Sequence edits to a minibinder against an AsnC family regulator

The target is an AsnC family transcriptional regulator from Micrococcaceae. The site considered here consists of a helix, a neighbouring β-strand and the loop that follows it.

Target sequence: MATSKPTRELDGLDAEILLALVEEPDATTVSLAQRLSVSRNTIQARLQKLNDGVLESFQRRITPRALGYEVTAFMNASIRQGYDKQTMQALSEIPEIMEIFATTGDADLRLTIAATSPEDLYRVNHLILDIPGIVRTSTAVVLREFLGYRTKPLLERIAE

Starting minibinder: MKEEKITKEEFFEVMEKLIENLIPFTIDMAKDDNGKNFEATIYVYDPDGKDPLVLDVSVDKND

In silico complex, binder last:
């Protein structure tokens, strides 16, 4: 069986730093340097590189529910003519759209929507469909989250 | 296929009840042929059957 090593951008030290931060998000460069037996300058350089392309922004740590957005929905949207600039710009201006992916399959885009209520979800859907480049949407509301977002198991495979 | 028309307010109430009872559904929306009005349909999946219950949302006058 072939061993799958997922990335050439992270080495063992990068993985150890990340695992330490998963356990102690507030760990200082001094404590990381001591824990991992490397210089503070090495930790600082690695963290700078990790913050540039590996670590996502702090906002990923904020749950929409805490902001009053009790409804999460996944929406598929069909576009009239490709990923035209006007359509994508208009979508980006709607705050309730948390992320947009271009996907394979029957629909062109997959959006993650945060709404305060079913009525608010309808309002957001209406705003999206009002965009001239959007033809139709198909939305599924999240009923339960059985497994939350996580990367720790993947990171542990790299650290092995 | 049995279609049933509901108002926008009934649509919101239906969604709340479906969510509270963990009943799967899909909301499809599209512009009409002229691109000036919206059509909305809720597909509610029957756990014992294969055909969904189809609920058409009435378009309110001048939202």
């Amino acid at each position: 069986m072939a061993t799958s090593k997922p990335t050439r951008e992270l080495d063992g030290l990068d993985a150890e730093i990340l695992l330490a931060l998963v356990e102690e998000p507030d760990a200082t460069t001094v404590s990381l340097a001591q824990r991992l037996s490397v210089s503070r300058n090495t930790i600082q350089a690695r963290l700078q590189k990790l913050n540039d392309g590996v670590l996502e922004s702090f906002q990923r740590r904020i749950t929409p529910r805490a902001l009053g957005y009790e409804v999460t929905a996944f929406m598929n949207a069909s576009i009239r003519q490709g990923y035209d600039k006007q359509t994508m710009q208009a979508l980006s201006e709607i705050p309730e759209i948390m992320e947009i992916f271009a996907t394979t399959g029957d629909a062109d885009l997959r959006l993650t929507i945060a709404a305060t209520s079913p009525e608010d979800l309808y309002r957001v859907n209406h705003l999206i469909l009002d965009i001239p480049g959007i033809v139709r949407t198909s939305t599924a509301v999240v009923l339960r989250e059985f497994l939350g977002y996580r990367t720790k198991p993947l990171l542990e495979r790299i650290a092995e | 296929m049995k279609e049933e028309k509901i108002t926008k307010e009934e649509f919101f109430e239906v969604m709340e009840k479906l969510i509270e009872n963990l009943i799967p559904f899909t909301i499809d929306m599209a512009k009409d042929d002229n691109g000036k009005n919206f059509e909305a349909t809720i597909y509610v999946y029957d756990p014992d059957g294969k055909d969904p219950l189809v609920l058409d949302v009435s378009v309110d006058k001048n939202d």

All structures and binding outcomes here are computed predictions, with no affinity measurements behind them. Residues numbered up to 63 belong to the binder, and higher numbers to the target. Initially, the binder's first helix lies against target P118, E119, Y122, V141 and L143, while its second strand pairs with the target strand through backbone hydrogen bonds from I27 to T139 and from M29 to T137. Each step edits the template, meaning the best design so far, and is compared with it.

The first step, D33->P, leaves the ranking about the same, so the starting design remains the template. Neither aspartate nor proline makes lasting contact with the target from this loop.

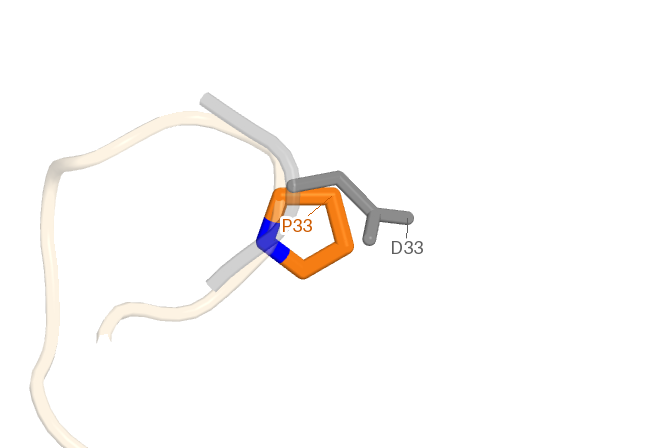
D33->P, with no target residue near enough to draw; close-ups show the old side chain in gray, the new in orange and target residues in blue. Throughout, dashed lines are the polar contacts of just the one model drawn; only those that persist from model to model count as bonds in the text.

A30->M + F38->L also ranks level and is set aside. Methionine rests against target R136 as alanine does. On the third strand, leucine keeps phenylalanine's contacts with target H126 and L129 but loses D130, suggesting that an aromatic ring is dispensable here.

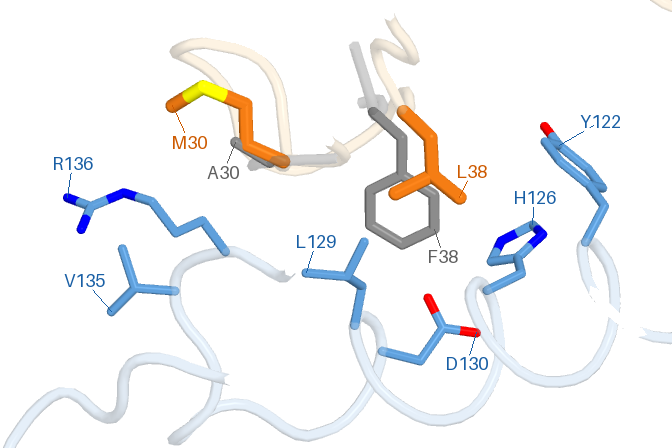
A30->M + F38->L, with target H126, L129, D130 and R136.

I19->L + M29->L is predicted to weaken binding and is rejected. In the template, helical I19 meets target V141 and L143, while M29 reaches from the pairing strand to Y122, N125 and L129. The variant cannot be placed reliably, so its contacts are unknown. Both edits preserve hydrophobicity, which hints that shape matters, but neither can be blamed alone.

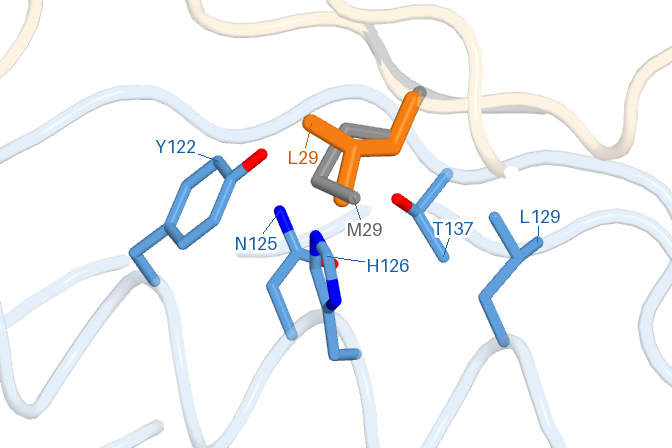
M29->L, with target Y122, N125, L129 and T137.

With F12->Y, predicted binding is essentially unchanged and the template stays. Either ring lies against target E119 and Y122 from the first helix, and the added hydroxyl brings no evident benefit.

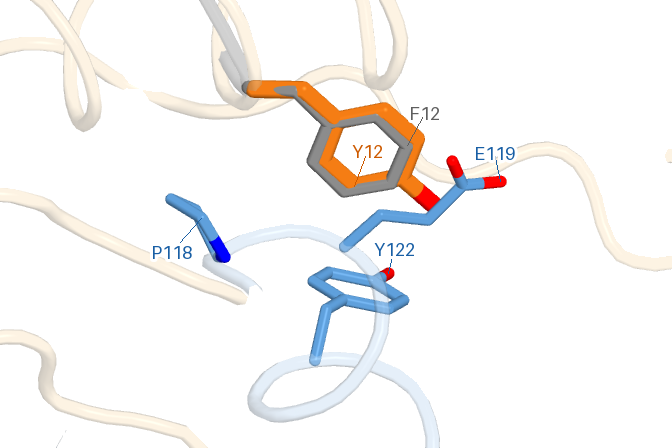
F12->Y, with target P118, E119 and Y122.

I23->W makes little difference to the ranking and is not kept. This loop residue only grazes target L143, even as tryptophan. Elsewhere, binder V59 gains contact with target Y122 and K61 a backbone hydrogen bond to H126, without apparent advantage.

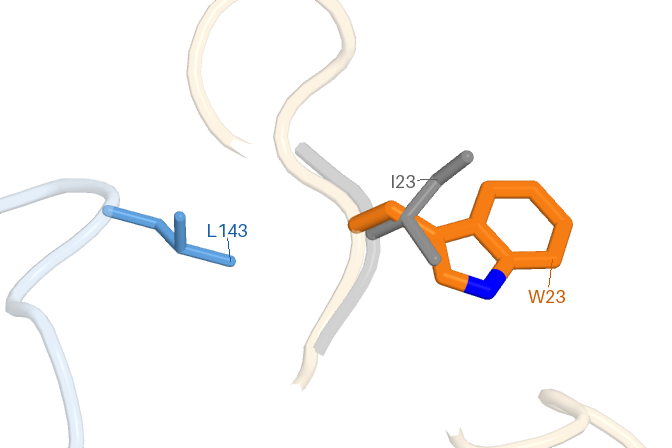
I23->W, with target L143.

I19->G is expected to reduce affinity and is discarded. Isoleucine covers the hydrophobic target residues V141 and L143, whereas glycine merely brushes L143. Lost nonpolar packing is a likely cause, and glycine may also loosen the helix.

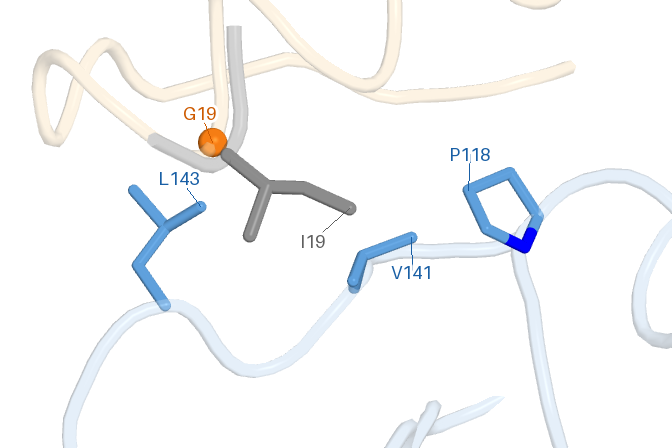
I19->G, with target P118, V141 and L143.

F12->I + I23->V ranks better and becomes the template. I12 retains the contacts with target E119 and Y122, and V23 stays at the fringe of L143. Binder I19 now reaches target P118, while L22 loses its packing against L143, and M29 its packing against Y122 and N125. The smaller side chains may let the helix settle differently, though their contributions cannot be separated.

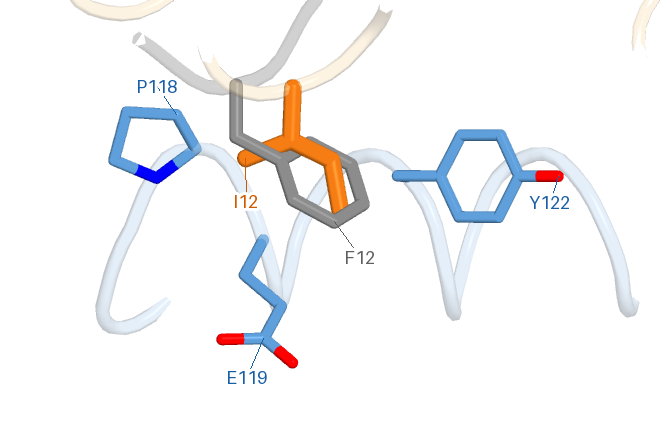
F12->I, with target P118, E119 and Y122.

L22->G + D63->N is predicted to strengthen binding, and both edits are carried forward. Loop position 22 only skims target L143 before and after, and terminal position 63 has no stable partner. Binder K31 loses its hydrogen bonds to the backbone of target I131 and I134. These contacts do not explain the gain, although glycine might ease the turn out of the helix.

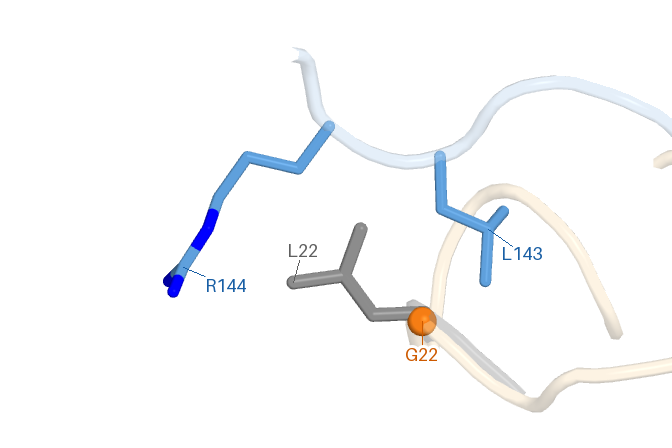
L22->G, with target L143 and R144.

F11->Y + E16->D is inferior by the score and is dropped. The two helix positions still touch target Y122 and P118, respectively, and binder K8 even gains a salt bridge with target E119. The cost could lie in partly burying a hydroxyl or in aspartate's lower helix propensity, but the paired edits leave this open.

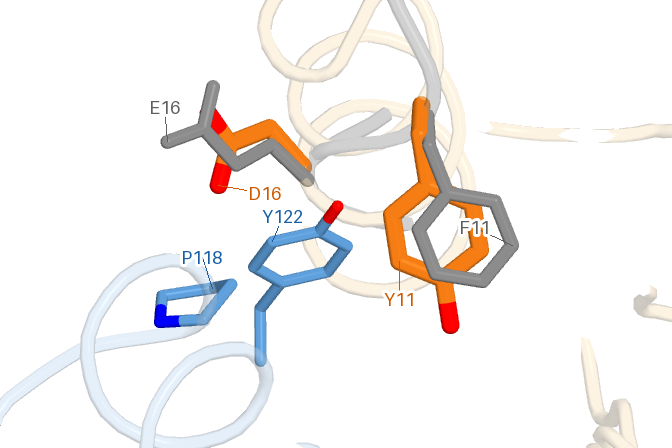
F11->Y + E16->D, with target P118 and Y122.

K31->P is expected to enhance affinity and joins the template. Lysine, on the second strand, lies against target L129 and hydrogen-bonds to its backbone, whereas proline only lightly touches L129 and V135. Since direct contact diminishes, the benefit may come from proline restricting the backbone near the end of the pairing strand.

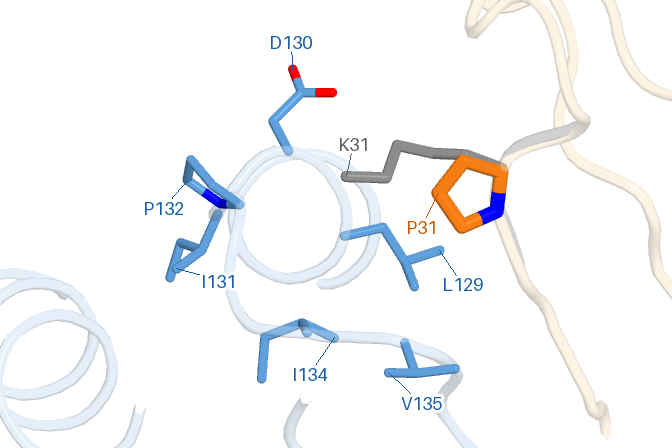
K31->P, with target L129, I131, I134 and V135.

E4->L + A30->E ranks alongside the template, which is retained. Position 4, on the first strand, engages the target in neither form, and glutamate at 30 simply takes over alanine's contact with target R136.

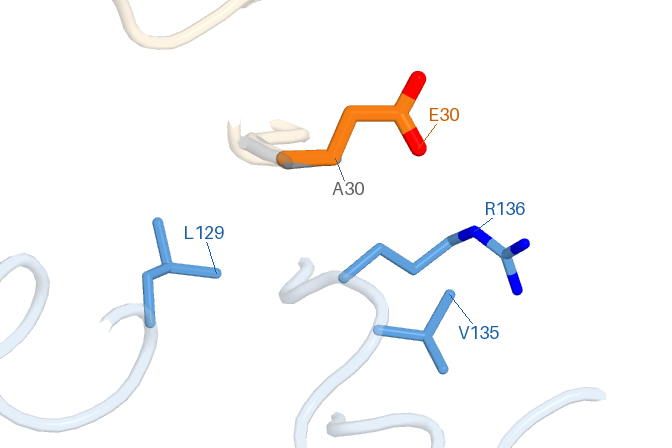
A30->E, with target L129, V135 and R136.

D32->A + E39->D has no clear effect on predicted binding and is not adopted. These loop and third-strand positions lie outside the interface before and after. A new backbone hydrogen bond from binder K61 to target Y122 brings no evident gain.

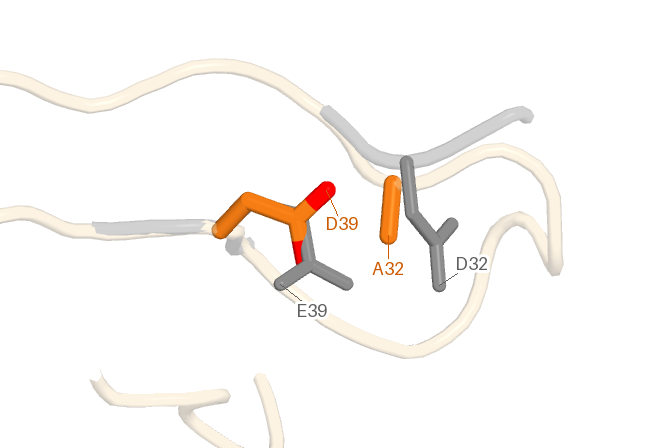
D32->A + E39->D, with no target residue near enough to draw.

For T7->S + E9->N, the ranking again holds and the template stands. Neither position, one just before the first helix and one within it, contacts the target consistently. The hydrogen bond between binder K61 and target Y122 appears here too.

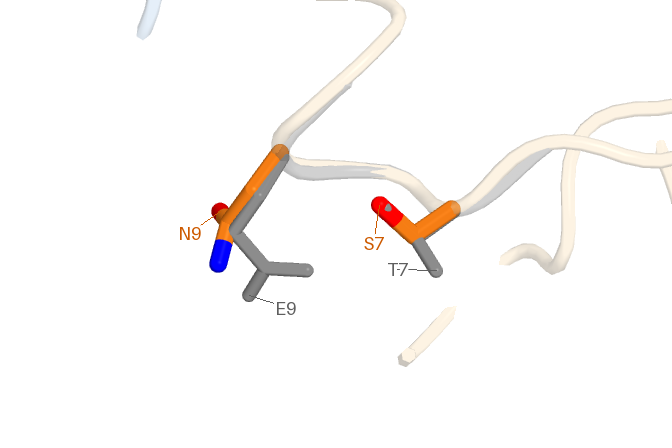
T7->S + E9->N, with no target residue in range.

A30->E + T41->I is about equal by the score and is left behind. E30 adds a salt bridge to the existing contact with target R136, while position 41 on the third strand remains uninvolved. The attraction may be offset by the cost of removing water from both charges.

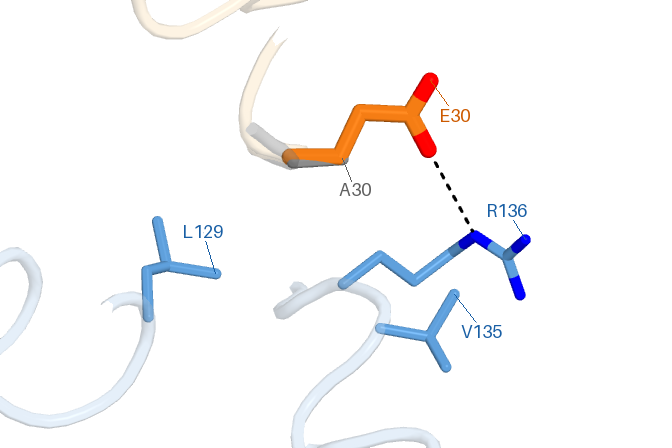
A30->E, beside target L129, V135 and R136.

I12->V + E16->P is predicted to weaken binding greatly and is rejected. The shorter valine keeps target E119 but loses Y122, and proline still touches P118. Binder K61 loses its contact with target H126 and its salt bridge with D130, although M29 gains N125 and F38 gains D130. Proline lacks the amide hydrogen needed within a helix, so distortion is plausible, but reduced packing at position 12 may contribute.

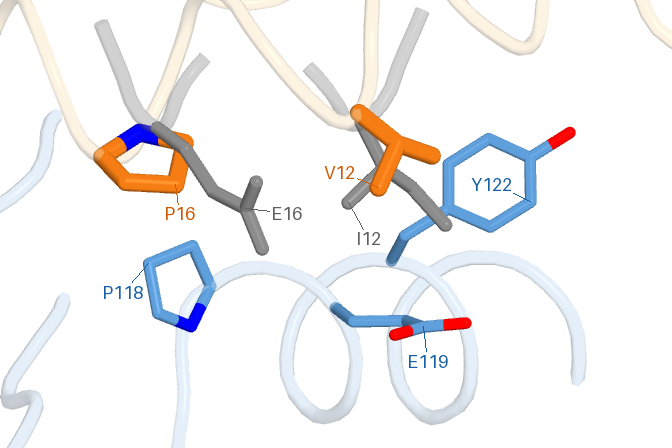
I12->V + E16->P, with target P118, E119 and Y122.

A30->E alone leaves expected affinity much as it is, and alanine is retained. Glutamate lies against target R136 as alanine does, this time without a salt bridge. Charge complementarity here thus appears to offer little.

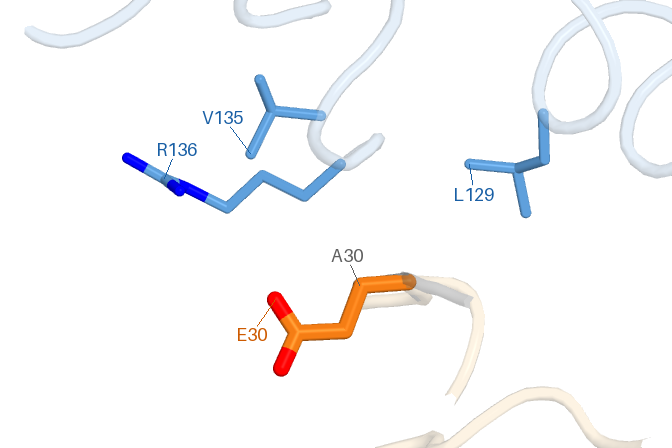
A30->E, shown with target L129, V135 and R136.

T7->S + E13->A ranks neither better nor worse and is not taken up. Both the loop position and the helix position lack persistent target contacts in either form, consistent with their tolerance of these edits.

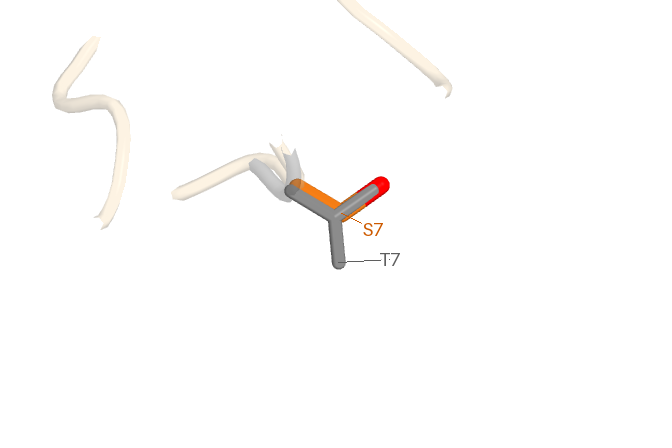
T7->S, with no target residue close enough to show.

The best design overall carries F12->I + L22->G + I23->V + K31->P + D63->N. It ranks far better than the starting design, and its interface is predicted with confidence.

Final sequence: MKEEKITKEEFIEVMEKLIENGVPFTIDMAPDDNGKNFEATIYVYDPDGKDPLVLDVSVDKNN

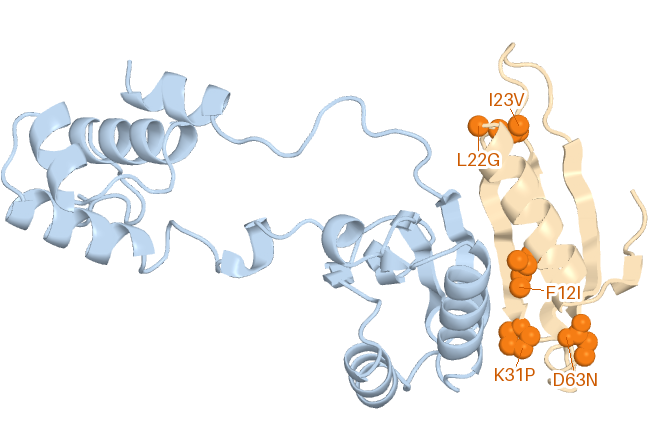
The final complex, with the target in pale blue, the binder in pale orange and side chains that differ from the start as orange spheres.

Against this target, the predictions favor a largely hydrophobic helix face beside a paired strand. On the binder's helix, K8, F11 and I12 meet target Y122, M15 and E16 meet P118, and I19 spans P118 and V141, where a substantial nonpolar side chain appears important. On the strand, I27 and M29 bond to the backbone of target T139 and T137, D28 hydrogen-bonds to S138, and F25 covers V141. Binder M29 and F38 supply nonpolar contact with target L129, while P24 meets L143, V59 meets Y122 and K61 pairs with D130.

The predictions also favor proline at 31 and, within their paired edits, isoleucine at 12 and smaller loop residues at 22 and 23. They disfavor glycine at 19 and the combinations I19->L + M29->L, F11->Y + E16->D and especially I12->V + E16->P, which suggests preserving both the helix and the shape of its packing face. Extra bulk at 23, a charge partner for target R136 at 30 and most edits away from the interface bring no predicted advantage.